Engineer: One residue stands out on this target, an ASCH domain-containing protein from Trebonia sp.: a tryptophan in a loop crowded with prolines. Here are the sequences we start from.
Target: MKALTVRQPWASLIMCGAKDVECRTWMTAYRGPLLIHAGLALDQGALTAHAHLVPGDLPRGVLLGTVTMTACVRDHPSPWAEPGGWHWVLADPVPFTVPVEYRGKLGLWDVPGRSITALATRGPGRT
Starting antibody, heavy then light variable domain: VH: EVQLVESGGGLVKPGGSLRLSCAASGFTFSDYSMNWVRQAPGKGLEWVGRINTKASDYPTDYAAPVKGRFTISRDDSKNTLYLQMNSLKSEDTAVYYCTTFIRPPGSGGPKTYWGQGTLVTVSS VL: QSVLTQPPSVSGAPGQRVTISCTGSSSDSAMRQSVYWYQQLPGTAPKLIIYGNKFRPSGVPDRFSASKSGPSASLAITGLQAEDEADYYCQSVDLSEPVELVFGTGTKVTVL

Modelled complex:
Amino acid sequence: MKALTVRQPWASLIMCGAKDVECRTWMTAYRGPLLIHAGLALDQGALTAHAHLVPGDLPRGVLLGTVTMTACVRDHPSPWAEPGGWHWVLADPVPFTVPVEYRGKLGLWDVPGRSITALATRGPGRT
Amino acid sequence: EVQLVESGGGLVKPGGSLRLSCAASGFTFSDYSMNWVRQAPGKGLEWVGRINTKASDYPTDYAAPVKGRFTISRDDSKNTLYLQMNSLKSEDTAVYYCTTFIRPPGSGGPKTYWGQGTLVTVSS
Amino acid sequence: QSVLTQPPSVSGAPGQRVTISCTGSSSDSAMRQSVYWYQQLPGTAPKLIIYGNKFRPSGVPDRFSASKSGPSASLAITGLQAEDEADYYCQSVDLSEPVELVFGTGTKVTVL
Repeated sequence: MKALTVRQPWASLIMCGAKDVECRTWMTAYRGPLLIHAGLALDQGALTAHAHLVPGDLPRGVLLGTVTMTACVRDHPSPWAEPGGWHWVLADPVPFTVPVEYRGKLGLWDVPGRSITALATRGPGRT
Repeated sequence: EVQLVESGGGLVKPGGSLRLSCAASGFTFSDYSMNWVRQAPGKGLEWVGRINTKASDYPTDYAAPVKGRFTISRDDSKNTLYLQMNSLKSEDTAVYYCTTFIRPPGSGGPKTYWGQGTLVTVSS
Repeated sequence: QSVLTQPPSVSGAPGQRVTISCTGSSSDSAMRQSVYWYQQLPGTAPKLIIYGNKFRPSGVPDRFSASKSGPSASLAITGLQAEDEADYYCQSVDLSEPVELVFGTGTKVTVL
């Protein structure tokens, strides 16, 4: 399954469903299931601005769950859409019950299918 | 405080033209896409069109009923959004709102801001 | 072209719960996007009450809640009050070219 590494708190904002657009300087033709990986880096400015939307604990270096990659456009009207880039339109967040420690990579990268099956059996239901 | 104030509405004959303005204050206008939304008397909300920012080279998009007749522009130096309406029809009679989503720092999330609206009446 | 269908009206007595449905005519595409809800009091501009399918902006009472499942979204008002009498619109995004805001047909809530 494809995965995307995202800095905190943006990864948690995606997984709680508040942030429906991820901004990148590059486009993708990929559509379908996408694992959201929380990287090790923390965006301090974003944490200050959006602390009220995120849970108190921000896991890092982990797979958080899945979303659906639905579109990649330049002019999305979402308040999360930054000007001048590509807007990755994300839908249907399904968080894992327990985040899974996993090393991130740059760009759009792959998690092996057997690992996806193990992760999918954990399901939503814990915060 | 964020404010949007529409102006330029009025009575116009079919086939005529009218220009609406939306004066913005209380936020960095140049950072946000701007939309026009209309509401015919006693009817629902209908999206008219959008203009994006300078960072995207000001792309515009229009709803099918108005495409080719309406033109959206903005002047970031004046914090003003415009709607040029040409070849007006009776079905264009509506209150016209300018609107945007804003992400204010330290708030309870995104908010929309709407002007009070300006009435356009297309009647002979 | 996406159409978001809402019931034309719902009613309830003070203190009751009312729900408003919002269903996409093109269930695979339009209703995959985030759903927003607006309240429009008589003679006023719309006000955002729900974003991201379920989140309330600051200042919106917790008696407003929303959910989304597949092609359907729902707004619920519990503890119905006289000031809740208004028109309510769902809104989503149609990602067909051009990217458009799509508003629901609207629902009048009447407090009996």
Numbering runs sequentially along each chain. What meets that tryptophan?

Analyst: It is target Trp80, and heavy Arg103 and Pro110, both in CDR-H3, pack against it. Arg103 also hydrogen-bonds to the backbone of target Pro79, which heavy Phe101 covers. In CDR-H2, heavy Arg50 forms a salt bridge with target Asp75, while Thr53 and Ala55 lie against target Pro83. On the light chain, Ser34 and Tyr36 hydrogen-bond to target Asp20, Phe55 covers target Cys16 to Ala18, and CDR-L3 supplies aliphatic side chains. The structures are modelled, and the binding effects, however plausible, are only predictions.

Engineer: The starting antibody is the baseline, then. The first change is asparagine in place of heavy Asp31, in CDR-H1. What happens?

Analyst: Asp31 only grazes target Pro83. The variant scores level with the baseline, which stays. Asn31 grazes the same proline, so removing the negative charge probably matters little where contact is this thin.

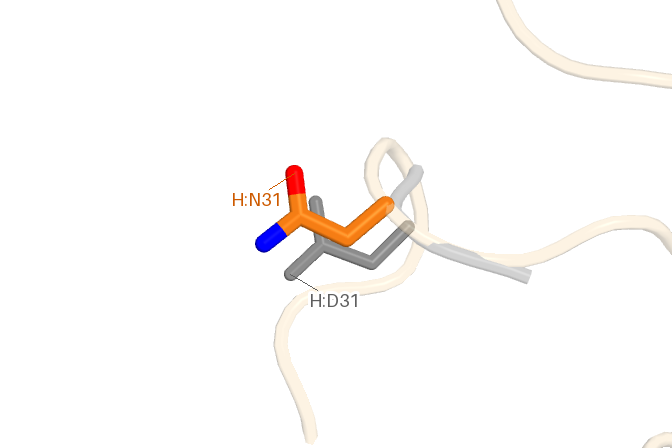
Asparagine in place of heavy Asp31, with the old side chain gray and the new one orange; no target residue (blue elsewhere) is close enough to be drawn. The close-ups each come from a single predicted structure, whose polar contacts are dashed; the text goes by what most predictions agree on, which may be fewer bonds.

Engineer: Next, tyrosine in place of heavy Gly109, in CDR-H3?

Analyst: Gly109 makes a backbone hydrogen bond to target His52. Predicted affinity is unchanged, and the baseline stays. Tyr109 packs on His52 instead, and neighbouring heavy Gly108 gains a backbone hydrogen bond to target His50. Aromatic contact probably makes up for the lost hydrogen bond.

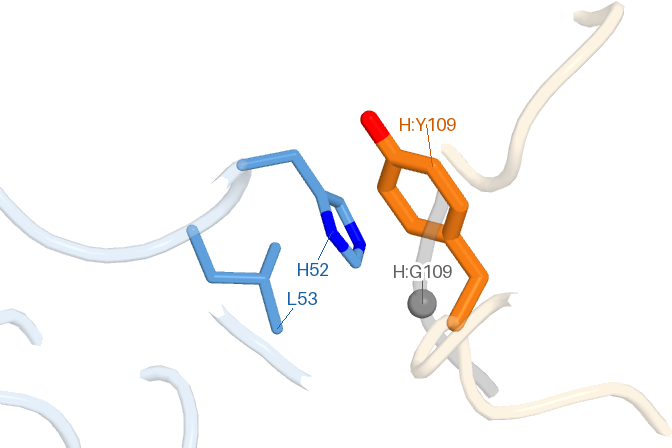
Tyrosine in place of heavy Gly109, near target His52 and Leu53.

Engineer: On the light chain, tyrosine in place of Val99, in CDR-L3?

Analyst: Val99 nestles against target Val73, Asp75 and Pro77. This variant scores below the baseline, so the valine stays. Tyr99 reaches Asp75, His76 and Pro77 but leaves Val73. Heavy Asn52 gains a hydrogen bond to Asp75 and heavy Pro104 touches His50, yet heavy Arg50 loses its salt bridge with Asp75 and heavy Arg103 its hydrogen bond to Pro79. The larger ring is probably too bulky for this spot.

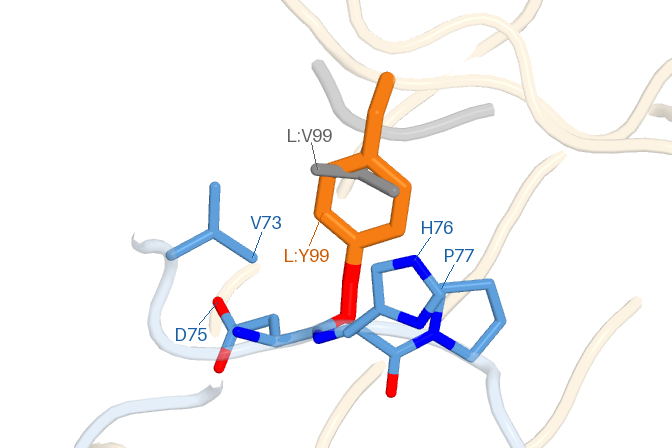
Tyrosine in place of light Val99, near target Val73, Asp75, His76 and Pro77.

Engineer: Methionine in place of light Ser34, in CDR-L1?

Analyst: Ser34 hydrogen-bonds to target Asp20 and rests against it. The change is predicted to impair binding severely, and the baseline stays. The model finds no placement it can trust, so there are no new contacts to read. A likely reason is that methionine, being nonpolar, cannot replace serine's hydrogen bond to an acidic residue.

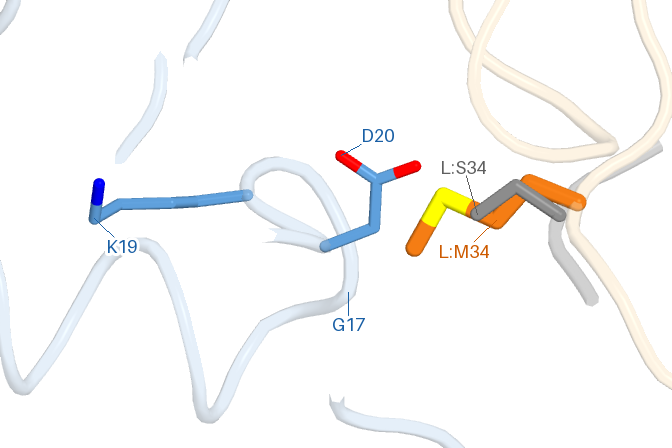
Methionine in place of light Ser34, near target Gly17, Lys19 and Asp20.

Engineer: Now two changes together: asparagine in place of heavy Ser56, in CDR-H2, and tyrosine in place of light Phe55, in CDR-L2?

Analyst: Ser56 hydrogen-bonds to the backbone of target Gly84, and Phe55 covers target Cys16, Gly17 and Ala18. Computed binding neither rises nor falls, so neither change is kept. Asn56 keeps the hydrogen bond to Gly84. Tyr55 still covers Cys16 and Ala18 and adds a hydrogen bond to the backbone of Cys16. Both replacements preserve most of the original chemistry, which may be why the pair comes out even.

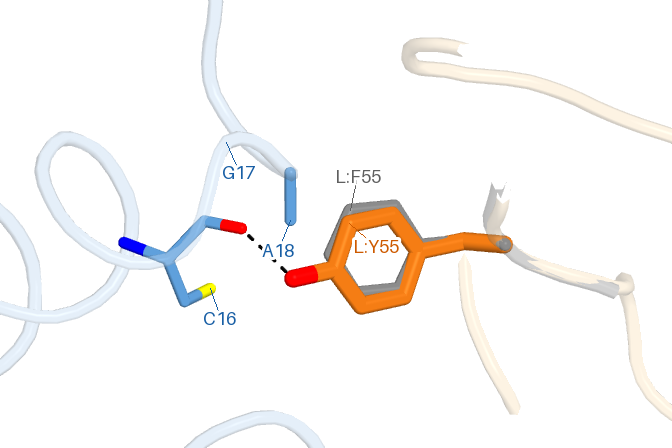
Tyrosine in place of light Phe55, near target Cys16, Gly17 and Ala18.

Engineer: Tyrosine in place of light Leu95, also in CDR-L3?

Analyst: Leu95 sits on target Ala71 and Val89, two small aliphatic residues. Predicted affinity is lower than the baseline's, and leucine stays. Tyr95 keeps both contacts and adds packing and a hydrogen bond to target His76, while light Gln33 gains a hydrogen bond to target Thr70. Elsewhere, heavy Ala55 leaves Pro83, heavy Arg103 loses its hydrogen bond to Pro79, and light Val99 leaves Pro77. The bulkier side chain probably costs more around it than it gains locally.

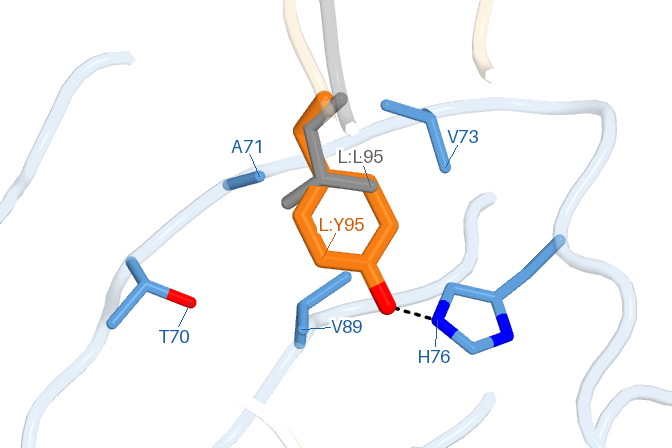
Tyrosine in place of light Leu95, near target Thr70, Ala71, Val73, His76 and Val89.

Engineer: Alanine in place of heavy Ser107, in CDR-H3?

Analyst: Ser107 just brushes target His52. The variant matches the baseline, which stays. Ala107 settles more fully on His52, but it is a small side chain replacing another, so a small effect is unsurprising.

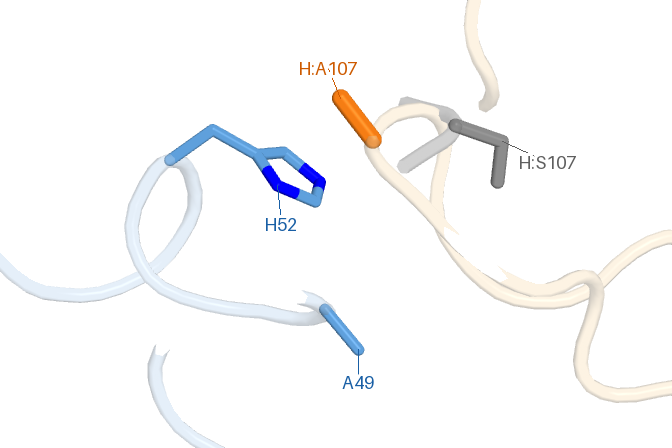
Alanine in place of heavy Ser107, near target Ala49 and His52.

Engineer: Another pair: serine in place of heavy Ala55, in CDR-H2, with threonine in place of light Val93, in CDR-L3?

Analyst: Ala55 packs on target Pro83 and Val93 on target Pro77. Together the changes leave predicted affinity where it was, and the baseline stays. Ser55 only skims Pro83 and Gly84, whereas Thr93 holds on to Pro77. Heavy Asn52 gains a hydrogen bond to Asp75, but heavy Arg50's salt bridge there disappears, as does light Tyr36's hydrogen bond to Asp20. Gains and losses may cancel, though the pair cannot show what either change does alone.

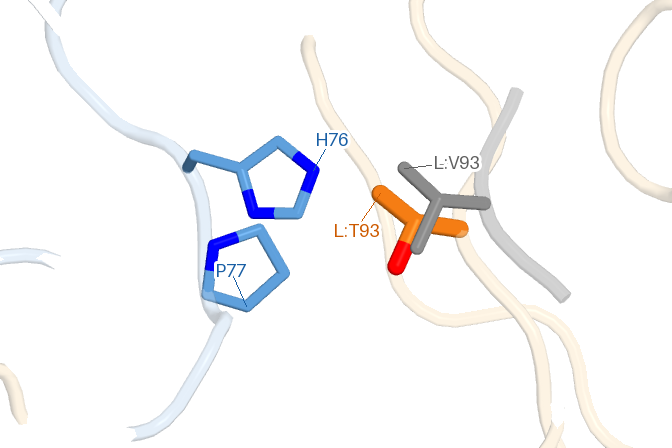
Threonine in place of light Val93, near target His76 and Pro77.

Engineer: Back to heavy Ser56, this time with tyrosine?

Analyst: Its partner is still the backbone of target Gly84. Despite a much larger side chain, the variant scores no differently from the baseline, which stays. Tyr56 packs on target Arg74, Pro83, Gly84 and Gly85, and hydrogen-bonds to His87 and to the backbone of Glu82, Gly84 and Gly85. Meanwhile heavy Thr53 leaves Pro83, heavy Arg103 loses its hydrogen bond to Pro79, and light Val99 leaves Pro77. The new contacts are probably offset by those losses.

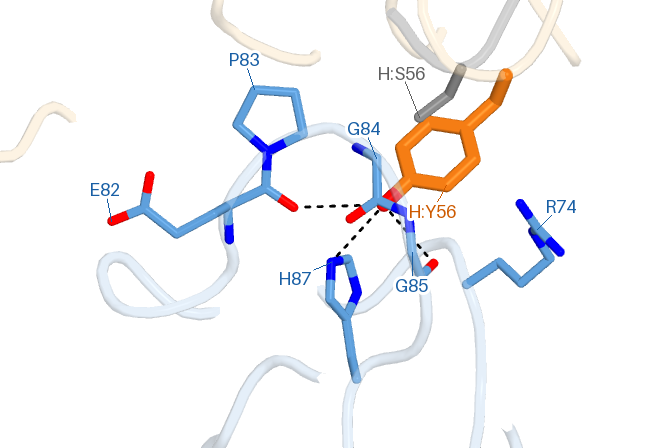
Tyrosine in place of heavy Ser56, near target Arg74, Glu82, Pro83, Gly84, Gly85 and His87.

Engineer: Asparagine in place of heavy Asp31 again, now joined by alanine in place of heavy Ile102, in CDR-H3?

Analyst: Asp31 grazes Pro83, and Ile102 has no steady contact with the target. The pair is predicted to improve binding, so both changes carry forward into a new baseline. Asn31 still grazes Pro83, and Ala102 lightly touches Pro79, while light Tyr36 loses its hydrogen bond to Asp20 and light Val99 its packing on Pro77. The contacts don't explain the gain. Asn31 alone makes no difference earlier, which points towards Ala102 or the combination, but no variant tests Ala102 by itself.

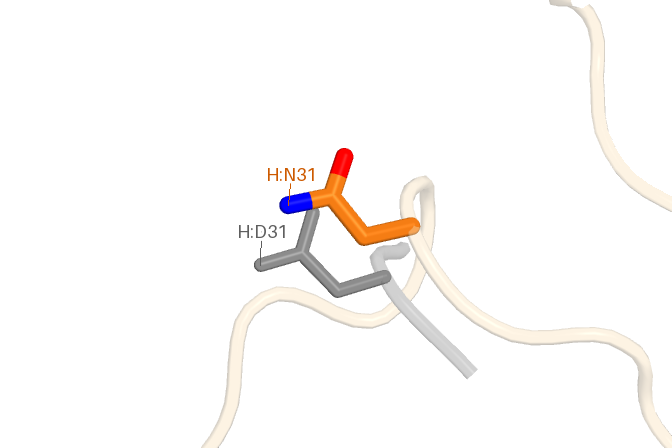
Asparagine in place of heavy Asp31, with no target residue close enough to be drawn.

Engineer: From that baseline, tyrosine in place of heavy Asn31?

Analyst: Asn31 has only its faint contact with Pro83. Computed binding goes up, and Tyr31 joins the baseline. Yet the tyrosine is also modelled as just grazing Pro83, so the contacts give no clear reason for the gain.

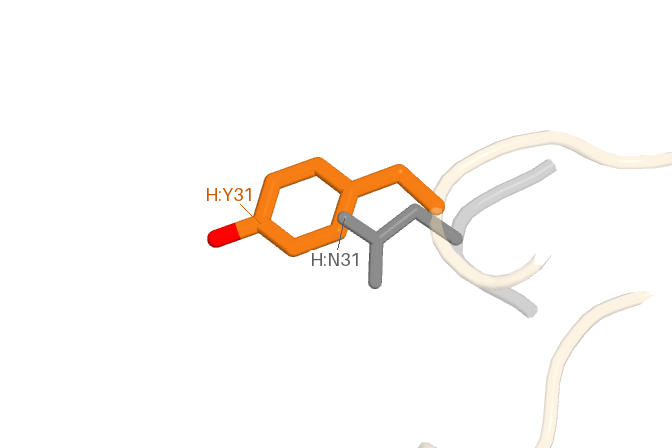
Tyrosine in place of heavy Asn31, with no target residue close enough to be drawn.

Engineer: Threonine in place of heavy Lys111, near the end of CDR-H3?

Analyst: Lys111 has no steady contact with the target. The variant scores above the baseline, and Thr111 is carried forward. Thr111 doesn't touch the target steadily either, and light Ser34 loses its packing on Asp20, so the interface leaves this improvement unexplained.

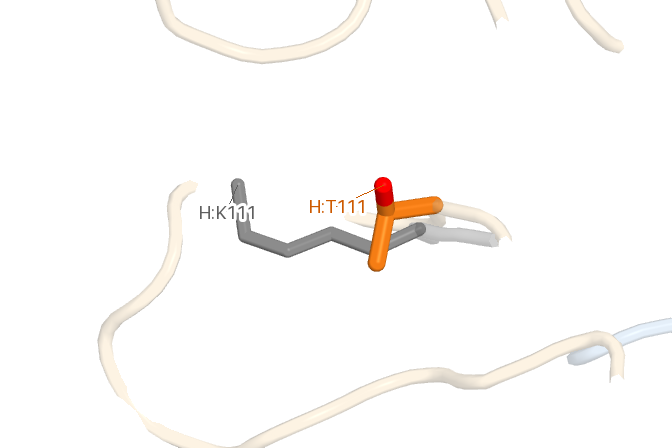
Threonine in place of heavy Lys111, with no target residue close enough to be drawn.

Engineer: Leucine in place of heavy Phe101, in CDR-H3?

Analyst: In the current baseline Phe101 covers target Pro77 and Pro79. Predicted affinity holds steady, so phenylalanine stays. Leu101 keeps Pro79 but gives up Pro77. Both side chains are hydrophobic, which probably suits a proline surface well enough.

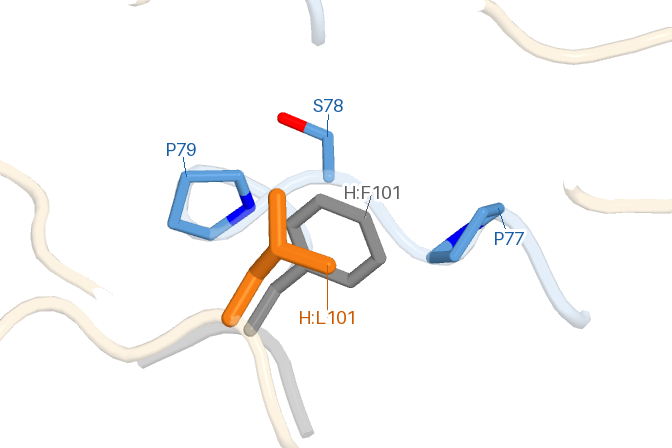
Leucine in place of heavy Phe101, near target Pro77, Ser78 and Pro79.

Engineer: Serine in place of heavy Tyr31?

Analyst: Tyr31 now packs on Pro83. The variant is on a par with the baseline, and tyrosine stays. Ser31 only grazes Pro83, and the light Arg32 salt bridge with target Asp92 is lost. Since a small polar residue does as well here, the earlier gain with tyrosine can't simply be credited to its aromatic ring.

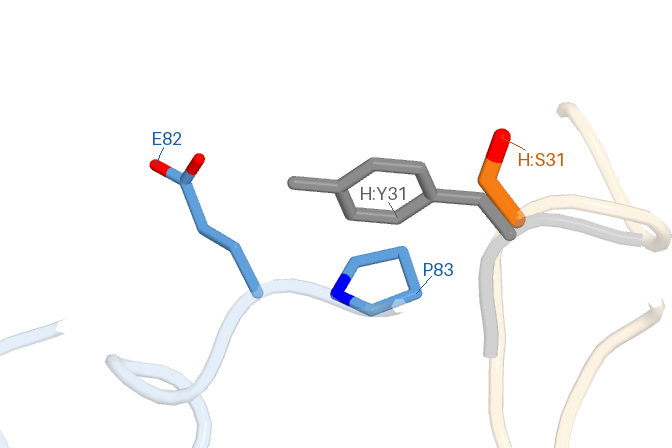
Serine in place of heavy Tyr31, near target Glu82 and Pro83.

Engineer: Proline in place of heavy Arg103, the residue facing Trp80?

Analyst: Arg103 now packs on target His50, Pro79 and Trp80, hydrogen-bonds to the backbone of Pro79, and forms a salt bridge with target Glu82. Computed binding goes down sharply, and arginine stays. Pro103 merely grazes Pro79. Light Ser34 and Tyr36 regain contacts with Asp20, but that doesn't compensate. Proline has neither the positive charge nor the reach of arginine, which likely accounts for the drop.

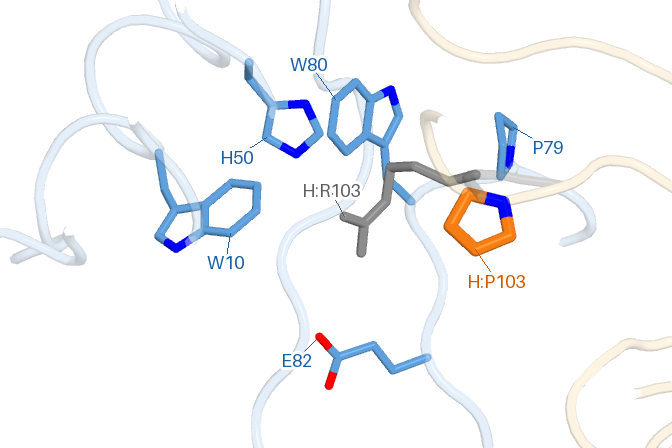
Proline in place of heavy Arg103, near target Trp10, His50, Pro79, Trp80 and Glu82.

Engineer: And isoleucine in place of heavy Gly109?

Analyst: Gly109 now lightly touches His50 and His52. The variant ties with the baseline, and glycine stays. Ile109 packs on His52, light Ser34 packs on Asp20 and light Phe55 reaches target Leu53, but heavy Arg103 leaves His50. These modest shifts may balance out.

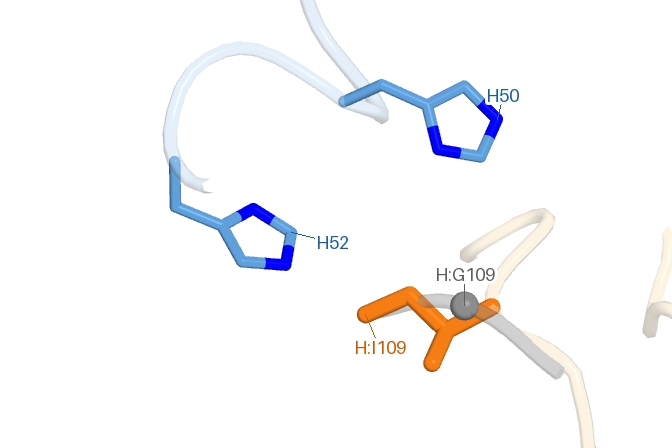
Isoleucine in place of heavy Gly109, near target His50 and His52.

Engineer: Which design comes out on top overall?

Analyst: The baseline carrying heavy Tyr31, Ala102 and Thr111. Its predicted affinity is far higher than the starting antibody's, and its modelled interface is confident.
Final design: VH: EVQLVESGGGLVKPGGSLRLSCAASGFTFSYYSMNWVRQAPGKGLEWVGRINTKASDYPTDYAAPVKGRFTISRDDSKNTLYLQMNSLKSEDTAVYYCTTFARPPGSGGPTTYWGQGTLVTVSS VL: QSVLTQPPSVSGAPGQRVTISCTGSSSDSAMRQSVYWYQQLPGTAPKLIIYGNKFRPSGVPDRFSASKSGPSASLAITGLQAEDEADYYCQSVDLSEPVELVFGTGTKVTVL

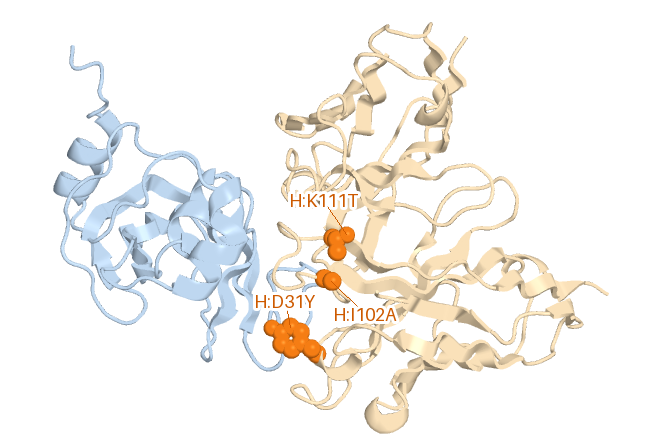
The whole final complex, target pale blue and binder pale orange, with the side chains that differ from the start shown as orange spheres.

Engineer: So what does this target want from a binder?

Analyst: The predictions favor a long, positively charged side chain at heavy 103, where arginine meets Trp80, Pro79 and Glu82; proline there is best avoided. At light 34 they favor small, polar serine facing Asp20, and disfavor nonpolar methionine. Light 95 and 99 want compact aliphatic residues, leucine and valine, since tyrosine lowers the score at each even when it adds contacts. Heavy 101 needs a hydrophobic side chain over the prolines, and phenylalanine and leucine serve equally.

Other positions are more forgiving. Heavy 109 accepts glycine, tyrosine or isoleucine, and heavy 56 takes serine or tyrosine. At heavy 31, tyrosine scores above asparagine, but serine equals it. Threonine is favored over lysine at heavy 111, and alanine at heavy 102 looks helpful, though it is only tried alongside Asn31; contacts explain neither. Heavy Arg50 opposite Asp75 makes sense by charge, but no variant replaces it. The broader lesson is to protect the arginine and the snug light-chain contacts, and not to assume that a bigger side chain with more contacts means better predicted binding.